# Side-chain swaps in a nanobody against a helix-turn-helix regulator

The starting design was a nanobody (VHH) modelled with its CDR loops against the helices and loops of a helix-turn-helix transcriptional regulator from Lactobacillaceae.

Target sequence: MGISEKIKQCRKQKNLTQKDLADELHLSRKTISGWENGRGYPDIKSITQLSDIFGISVDDLLRDDNLLEHYADQDKRSLLANKIAQLHII

Starting nanobody: EVQLVESGGGLVQAGGSLRLSCAASGRTSSIFYMGWFRQAPGKERTFVARILIRFGFTYYADSVKGRFTISRDNAKNTVYLQMNSLKPEDTAIYYCAAKPYDAISEDDLYWGQGTQVTVSS

The two are predicted to dock like this:
């Protein structure tokens, strides 16, 4: 299950609207809608906050996701991988 | 900045109960979640429970599910940990923690001083 589908499913399971989630993250509803429809990907801070809100690990949130492959060039893939490796999520 | 003050620790017999409190002060509007961690002698500090301040969602370590309950009183900026059916392996220093909205790692958390819980058999 990709991250777009996980965000949508987990949000609905928590009975949150896209606006509720956007307000909690200090983002626009359009940003949340974009994530759920594959039109953008959460930054590292947002990933940690989603993990806290949904009660799943960062590893589970990112599992079976093509985030690294979605950043098609190697520089973007390496940058994301380096940021994740530098963070220890509780 | 945020300050956290724990209270409610002590000595209790196995099977007993304790209630921990953690009062937050300072820039409390910046807090994303509050929670509890614990550190047994010679061990690493481990997660116990957290509660998201706005939504009220709660999460527990598997070792405490069904025995511990985290709750909040937003008017007092205070969270509680009700610990029931205590076991000797629950013996530890219990630390209150607060995660601000801009945190990305454990190093960004605010910590209380800790309160000792000792469960005797």
């Amino acid at each position: 299950m990709g991250i777009s589908e996980k965000i949508k499913q987990c949000r609905k399971q928590k009975n949150l609207t896209q606006k509720d989630l956007a307000d909690e993250l200090h983002l626009s509803r359009k940003t949340i809608s974009g994530w759920e429809n594959g039109r953008g990907y959460p930054d590292i801070k947002s990933i940690t906050q989603l993990s806290d809100i949904f009660g799943i690990s960062v590893d589970d949130l990112l599992r079976d996701d093509n985030l690294l492959e979605h950043y098609a060039d190697q520089d973007k893939r390496s940058l994301l991988a380096n940021k994740i490796a530098q963070l220890h999520i509780i | 900045e945020v300050q956290l003050v724990e209270s409610g620790g002590g000595l209790v017999q196995a099977g007993g109960s304790l209630r921990l409190s953690c009062a937050a002060s300072g820039r409390t509007s910046s807090i994303f979640y509050m929670g509890w961690f614990r550190q047994a002698p010679g061990k690493e500090r481990t997660f116990v429970a957290r509660i998201l301040i706005r939504f009220g969602f709660t999460y527990y370590a598997d070792s405490v599910k069904g025995r511990f309950t985290i709750s909040r009183d937003n008017a007092k900026n205070t969270v509680y940990l009700q610990m029931n059916s205590l076991k000797p392996e629950d013996t530890a220093i219990y630390y209150c923690a607060a995660k601000p909205y801009d945190a990305i790692s454990e190093d960004d958390l605010y910590w209380g001083q800790g309160t000792q819980v000792t469960v005797s058999s």

Nothing was measured: the structures were predicted, and every binding change came from a computational model scoring them. Numbering runs sequentially along each chain, without an antibody scheme.

The interface centred on target D52 and I53. Binder F32, L52, F55 and F57 surrounded the isoleucine, while binder Y33, R50 and K99 met the aspartate. On the flanks, binder Y59 hydrogen-bonded to target K14, and binder Y101 to target E24 and Q49. Each mutant was built on the best design so far, the parent sequence.

## Y33->E + F55->Y + Y101->H

This mutant was far inferior by the score. It gave no reliable pose, so only the old contacts offered clues. Binder Y33 had rested on target D52, where a glutamate would probably be repelled, but the other swaps also altered residues touching target E24.

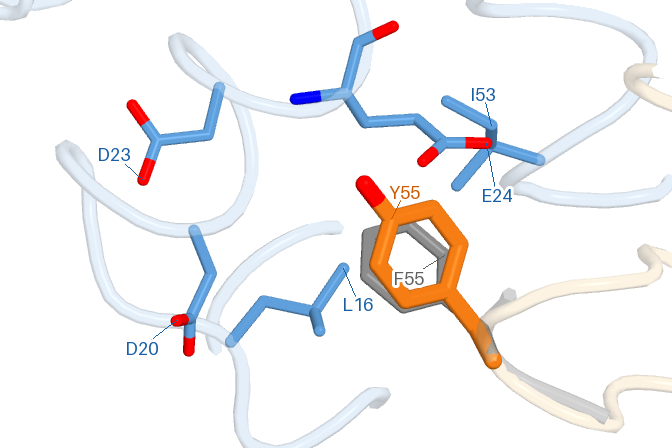
F55->Y overlaid on the earlier pose near target L16, D20, D23, E24 and I53, with the old side chain gray, the new one orange and target residues blue. The close-ups each come from a single predicted structure, whose polar contacts are dashed; the text counts only contacts that most of the models share.

## L52->I + F57->V + E106->R

By the score, these swaps were far inferior, and the binder could not be placed with confidence. Binder L52 and F57 had covered target I53, and binder E106 had touched target I90. Beta-branched replacements may have fitted the hydrophobic patch poorly, though the charge reversal could also have mattered.

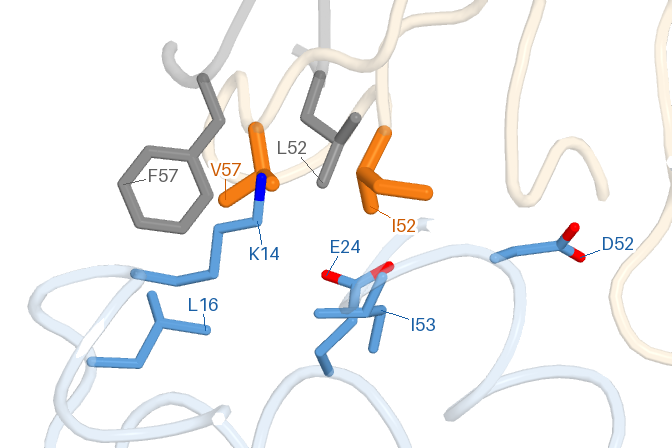
L52->I and F57->V beside target K14, L16, E24, D52 and I53.

## F55->Y + S105->G

The pair proved inferior by the score, with an uncertain pose. Binder F55 had lain against target L16, E24 and I53, whereas binder S105 had no steady partner. Burying a hydroxyl or loosening CDR3 with glycine could each have been costly.

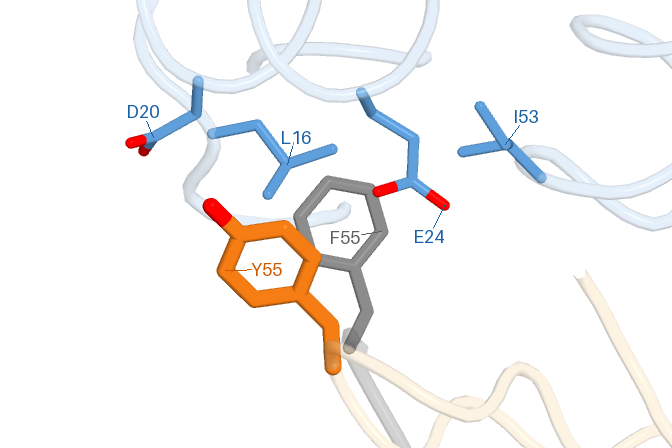
F55->Y overlaid on the earlier pose, with target L16, D20, E24 and I53.

## R50->Y + Y59->G + Y101->K

This combination scored as far inferior, and no dependable complex emerged. Binder R50 and Y59 had hydrogen-bonded to the target backbone at D52 and I53, respectively, and binder Y101 to target E24. Replacing them together probably removed too much polar anchoring.

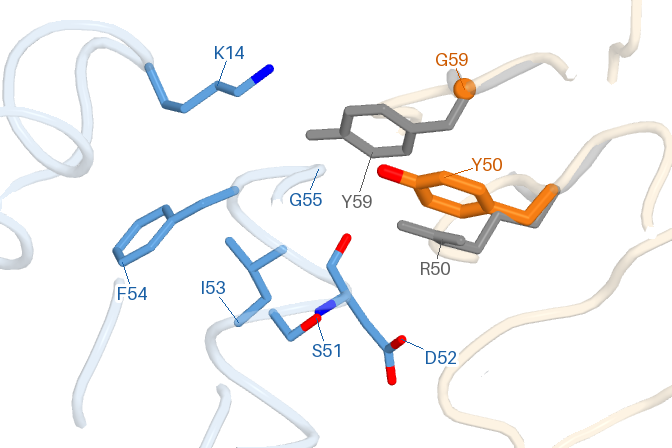
R50->Y and Y59->G near target K14 and S51 through G55.

## F32->R + R50->T

The score rated this mutant far inferior, and its placement was unresolved. Binder F32 had nestled among target E24, Q49, D52 and I53. Arginine may have been a poor substitute for that ring, and threonine was probably too short to reach the backbone of target D52.

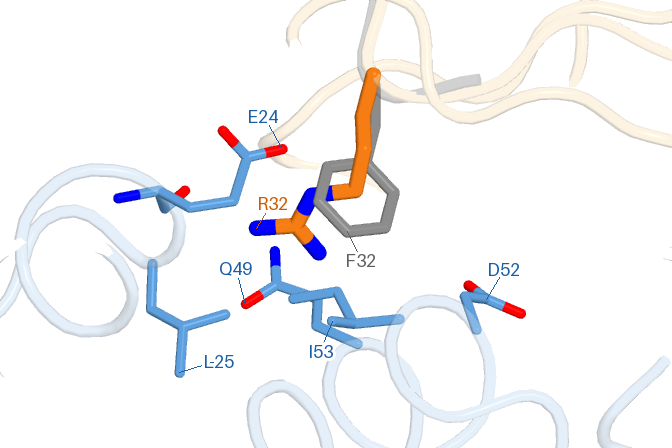
F32->R overlaid on the earlier pose, among target E24, L25, Q49, D52 and I53.

## Y33->R

This single swap was superior by the score and became the parent sequence. Like the tyrosine, binder R33 lay against target D52, but it added a salt bridge there and reached target I90. Binder R50 also traded its backbone hydrogen bond for a salt bridge with target D52. Better charge pairing around the aspartate likely explained the predicted gain.

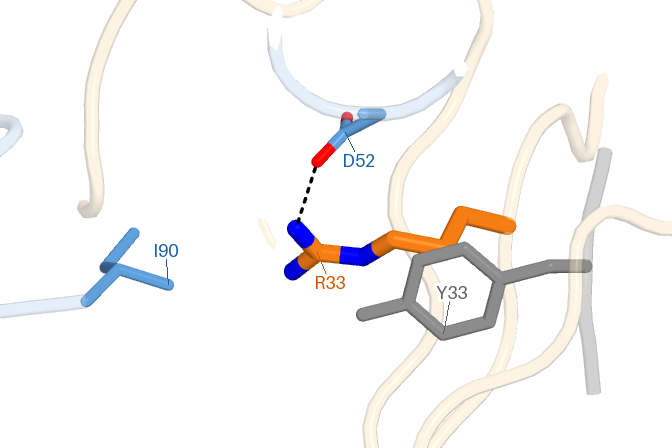
Y33->R with target D52 and I90.

## L52->R + F55->L + D102->G

Against the new parent sequence, this mutant was far inferior by the score and lacked a trustworthy pose. Binder L52 had sat against target D52 and I53, where a long, charged arginine might not fit. That effect could not be separated from trimming binder F55 or from replacing binder D102, which had only grazed target K45.

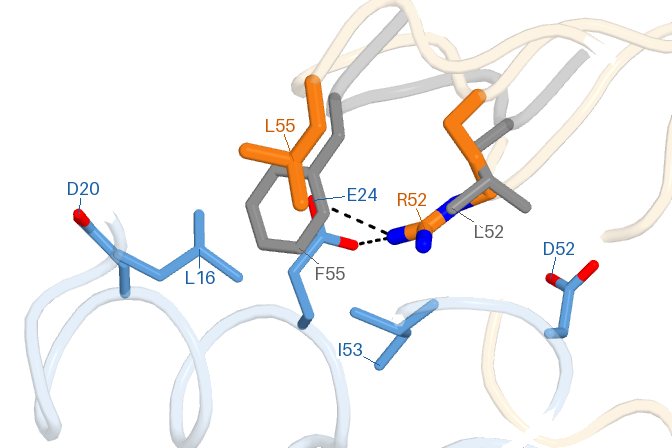
F55->L and L52->R near target L16, D20, E24, D52 and I53.

## F55->L + E106->S

These swaps came out superior by the score, and both were carried forward. Binder L55 kept target E24 and I53 but let go of target L16 in this model, while binder S106 still touched target I90. Binder I104 gained target I44, and binder R54 and Y101 stopped packing against target E24. Leucine evidently sufficed on the hydrophobic patch, but these mixed changes did not clearly explain the gain.

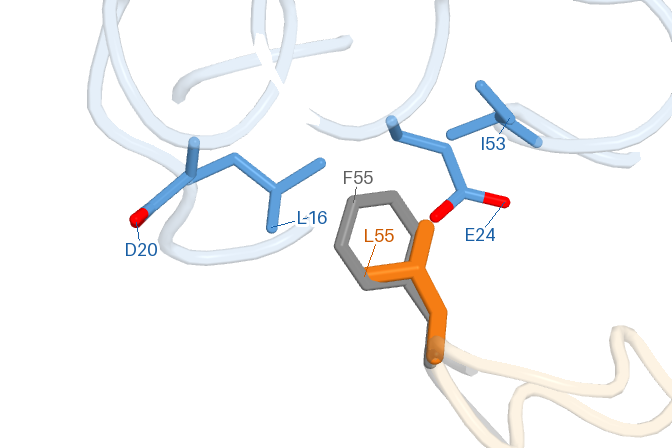
F55->L beside target L16, D20, E24 and I53.

## A103->P

Proline here was far inferior by the score. Binder A103 had only brushed target K45 and T48, and the proline found no stable partner. Binder R54 regained its packing against target E24, but binder Y59 lost its hydrogen bond to target K14. Proline's restricted backbone may have reshaped CDR3 and shifted how the nanobody sat.

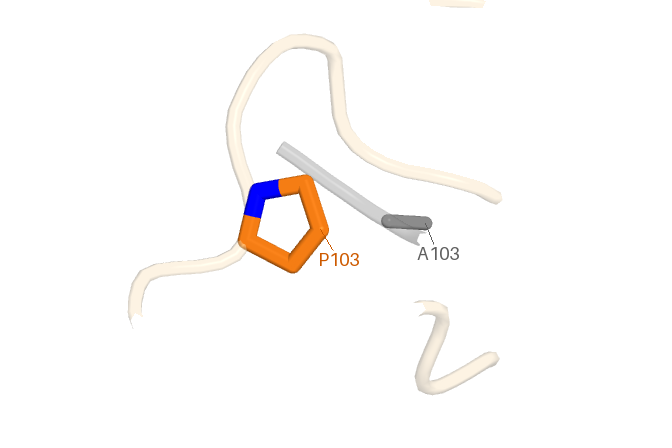
A103->P with the old binder overlaid on the new pose and no target residue near enough to draw.

## R54->K + A103->Y

The result was inferior by the score. Binder Y103 reached target L87, but binder K54 merely leaned on target E24, where arginine had formed a salt bridge. Binder R50 fell back from a salt bridge to a backbone hydrogen bond with target D52, and binder Y59 lost its hydrogen bonds to target K14 and I53. The polar losses apparently outweighed the new packing.

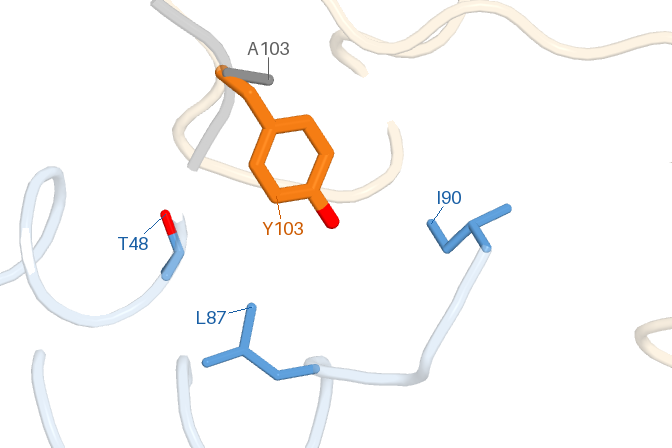
A103->Y with target T48, L87 and I90.

## I104->V

The score was essentially unchanged, and the swap was not kept. Valine preserved the contacts with target I44 and K45, and both it and binder S105 picked up target K83. The position seemed to accept either branched side chain, with no evident benefit from the extra contacts.

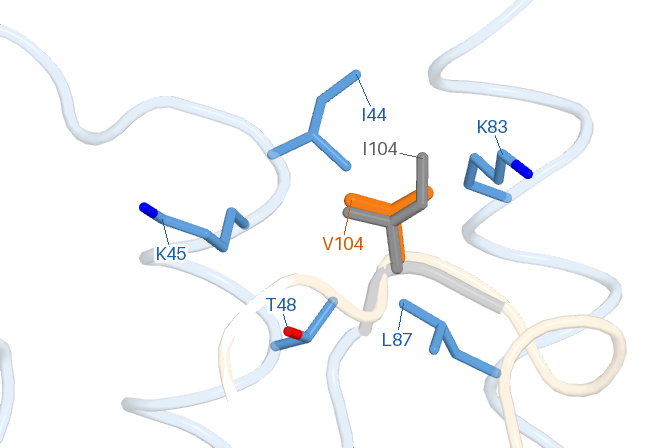
I104->V among target I44, K45, T48, K83 and L87.

## L52->I + R54->Q + Y59->K

This mutant was inferior to the parent sequence by the score. Binder I52 lost target I53, and binder Q54 could not keep the salt bridge to target E24. Binder K59 only skimmed target G55, giving up the tyrosine's packing and hydrogen bonds. Binder R50 also exchanged its salt bridge for a backbone hydrogen bond, and new contacts between binder R33 and target I90 seemingly could not compensate.

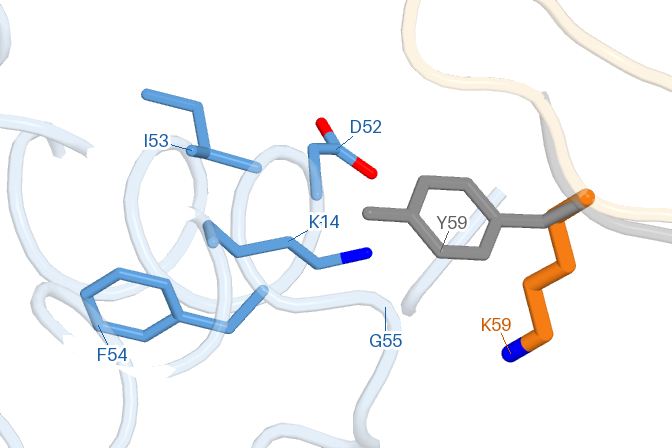
Y59->K near target K14, D52, I53, F54 and G55.

## R50->K + S105->R + S106->E

Together these swaps were superior by the score and formed the next parent sequence, restoring the original glutamate at binder position 106. Binder K50 kept the salt bridge to target D52, while binder R105 and E106 made only glancing contact with target L87 and I89, respectively. Binder R33 gained packing against target I90 and a hydrogen bond to its backbone. The smaller lysine may have left that arginine more room, but no swap was tested alone.

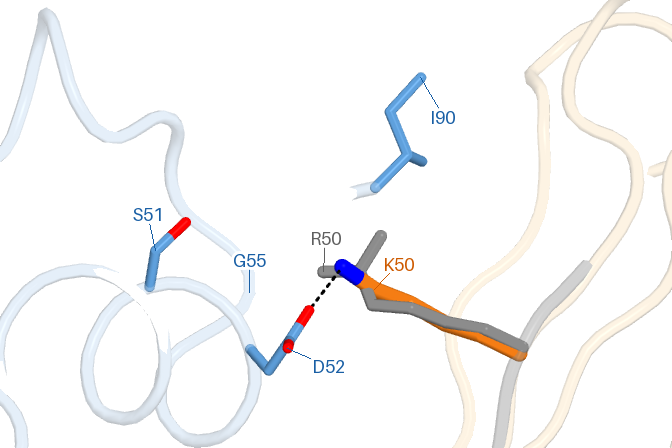
R50->K with target S51, D52, G55 and I90.

## F57->W + Y59->L + L109->Y

By the score, this set was far inferior. Binder W57 retained target K14, L16 and I53, and binder Y109 gained target I90. Binder L59, however, held none of the tyrosine's contacts with target K14, I53, F54 and G55, which made it the likeliest cause.

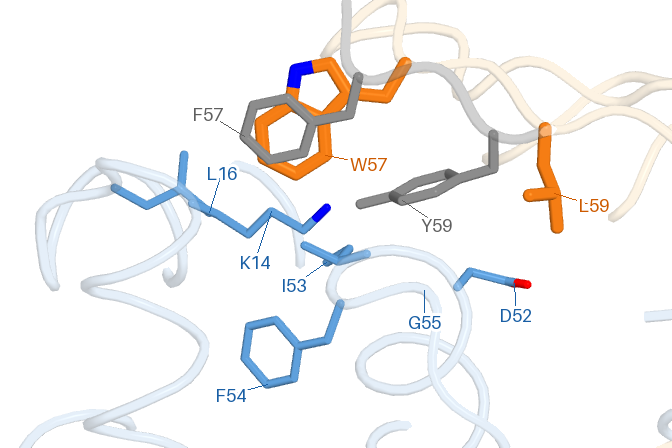
F57->W and Y59->L beside target K14, L16 and D52 through G55.

## F32->R + L55->Y + L109->V

The mutant scored as far inferior and yielded no convincing pose. Binder L109 had made no lasting contact, so suspicion fell on binder F32 and L55, both of which had covered target E24 and I53. More polar side chains may have suited that patch poorly.

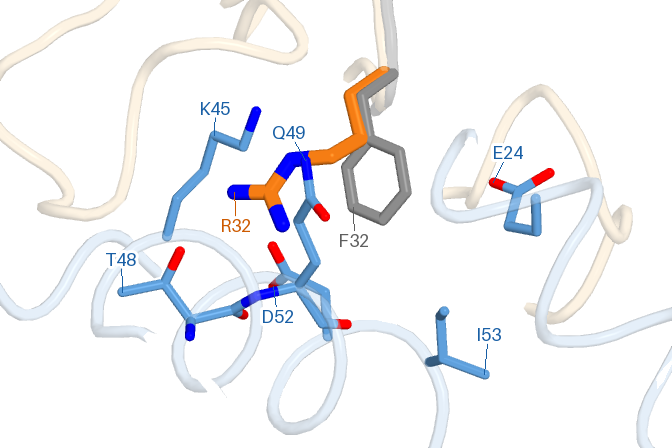
F32->R overlaid on the earlier pose, with target E24, K45, T48, Q49, D52 and I53.

## F32->I + D102->N

This pair was far inferior by the score, leaving the binding geometry uncertain. Binder D102 had scarcely met target K45, so the loss of binder F32 looked more important. Isoleucine is hydrophobic but lacks the flat face that phenylalanine had offered the target.

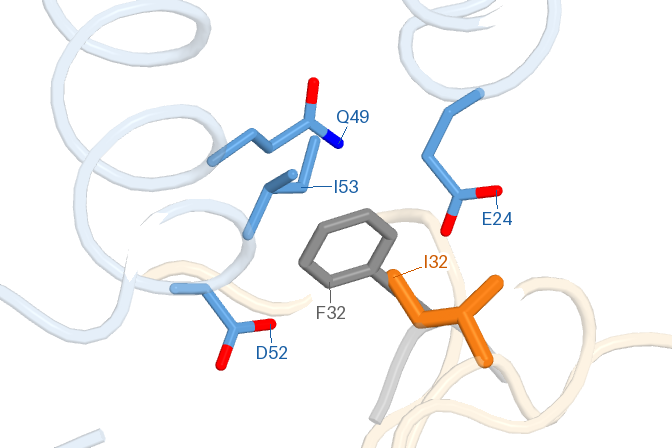
F32->I among target E24, Q49, D52 and I53.

## F32->W + L55->I

The score marked these swaps far inferior, and the pose could not be trusted. Tryptophan may have been too large for the site among target E24, Q49, D52 and I53. Moving the branch point at binder position 55 could also have disturbed packing against target L16 and I53.

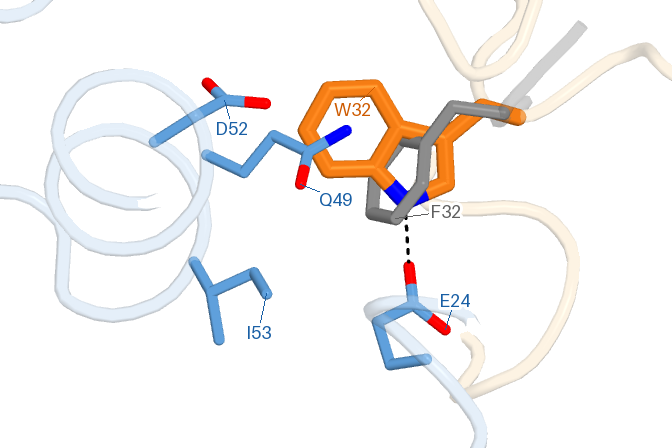
F32->W among target E24, Q49, D52 and I53.

## The resulting design and what the target favored

The best design carried Y33->R + R50->K + F55->L + S105->R. It was far superior to the start by the score, and its interface was predicted with confidence.

Final nanobody: EVQLVESGGGLVQAGGSLRLSCAASGRTSSIFRMGWFRQAPGKERTFVAKILIRLGFTYYADSVKGRFTISRDNAKNTVYLQMNSLKPEDTAIYYCAAKPYDAIREDDLYWGQGTQVTVSS

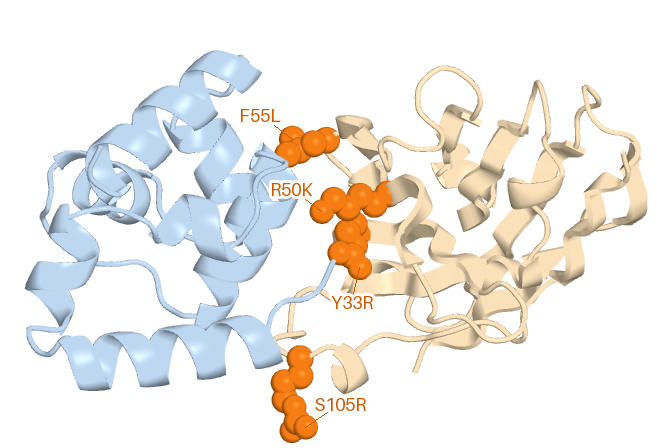
The whole final complex, with the target pale blue, the binder pale orange and side chains that differ from the start as orange spheres.

The predictions favored positive charge around target D52, supplied by binder R33, K50 and K99; only the arginine's benefit was shown in isolation. They also favored a close-fitting hydrophobic cover over target I53, made of binder F32, L52, L55 and F57, with the latter pair extending onto target L16.

At the flanks, the preferred designs kept tyrosine at binder position 59, hydrogen-bonded to target K14 and the I53 backbone, and arginine at binder position 54, facing target D23 and E24. Binder Y101 lay against target H26, and either isoleucine or valine served at binder position 104.

The predictions argued against proline at binder position 103. Less directly, since these swaps came with others, they argued against an acid at binder position 33, tyrosine at 55, and replacing binder F32, L52, R54, Y59 or Y101. Added contacts at the rim did not make up for losing the central hydrogen bonds and salt bridges.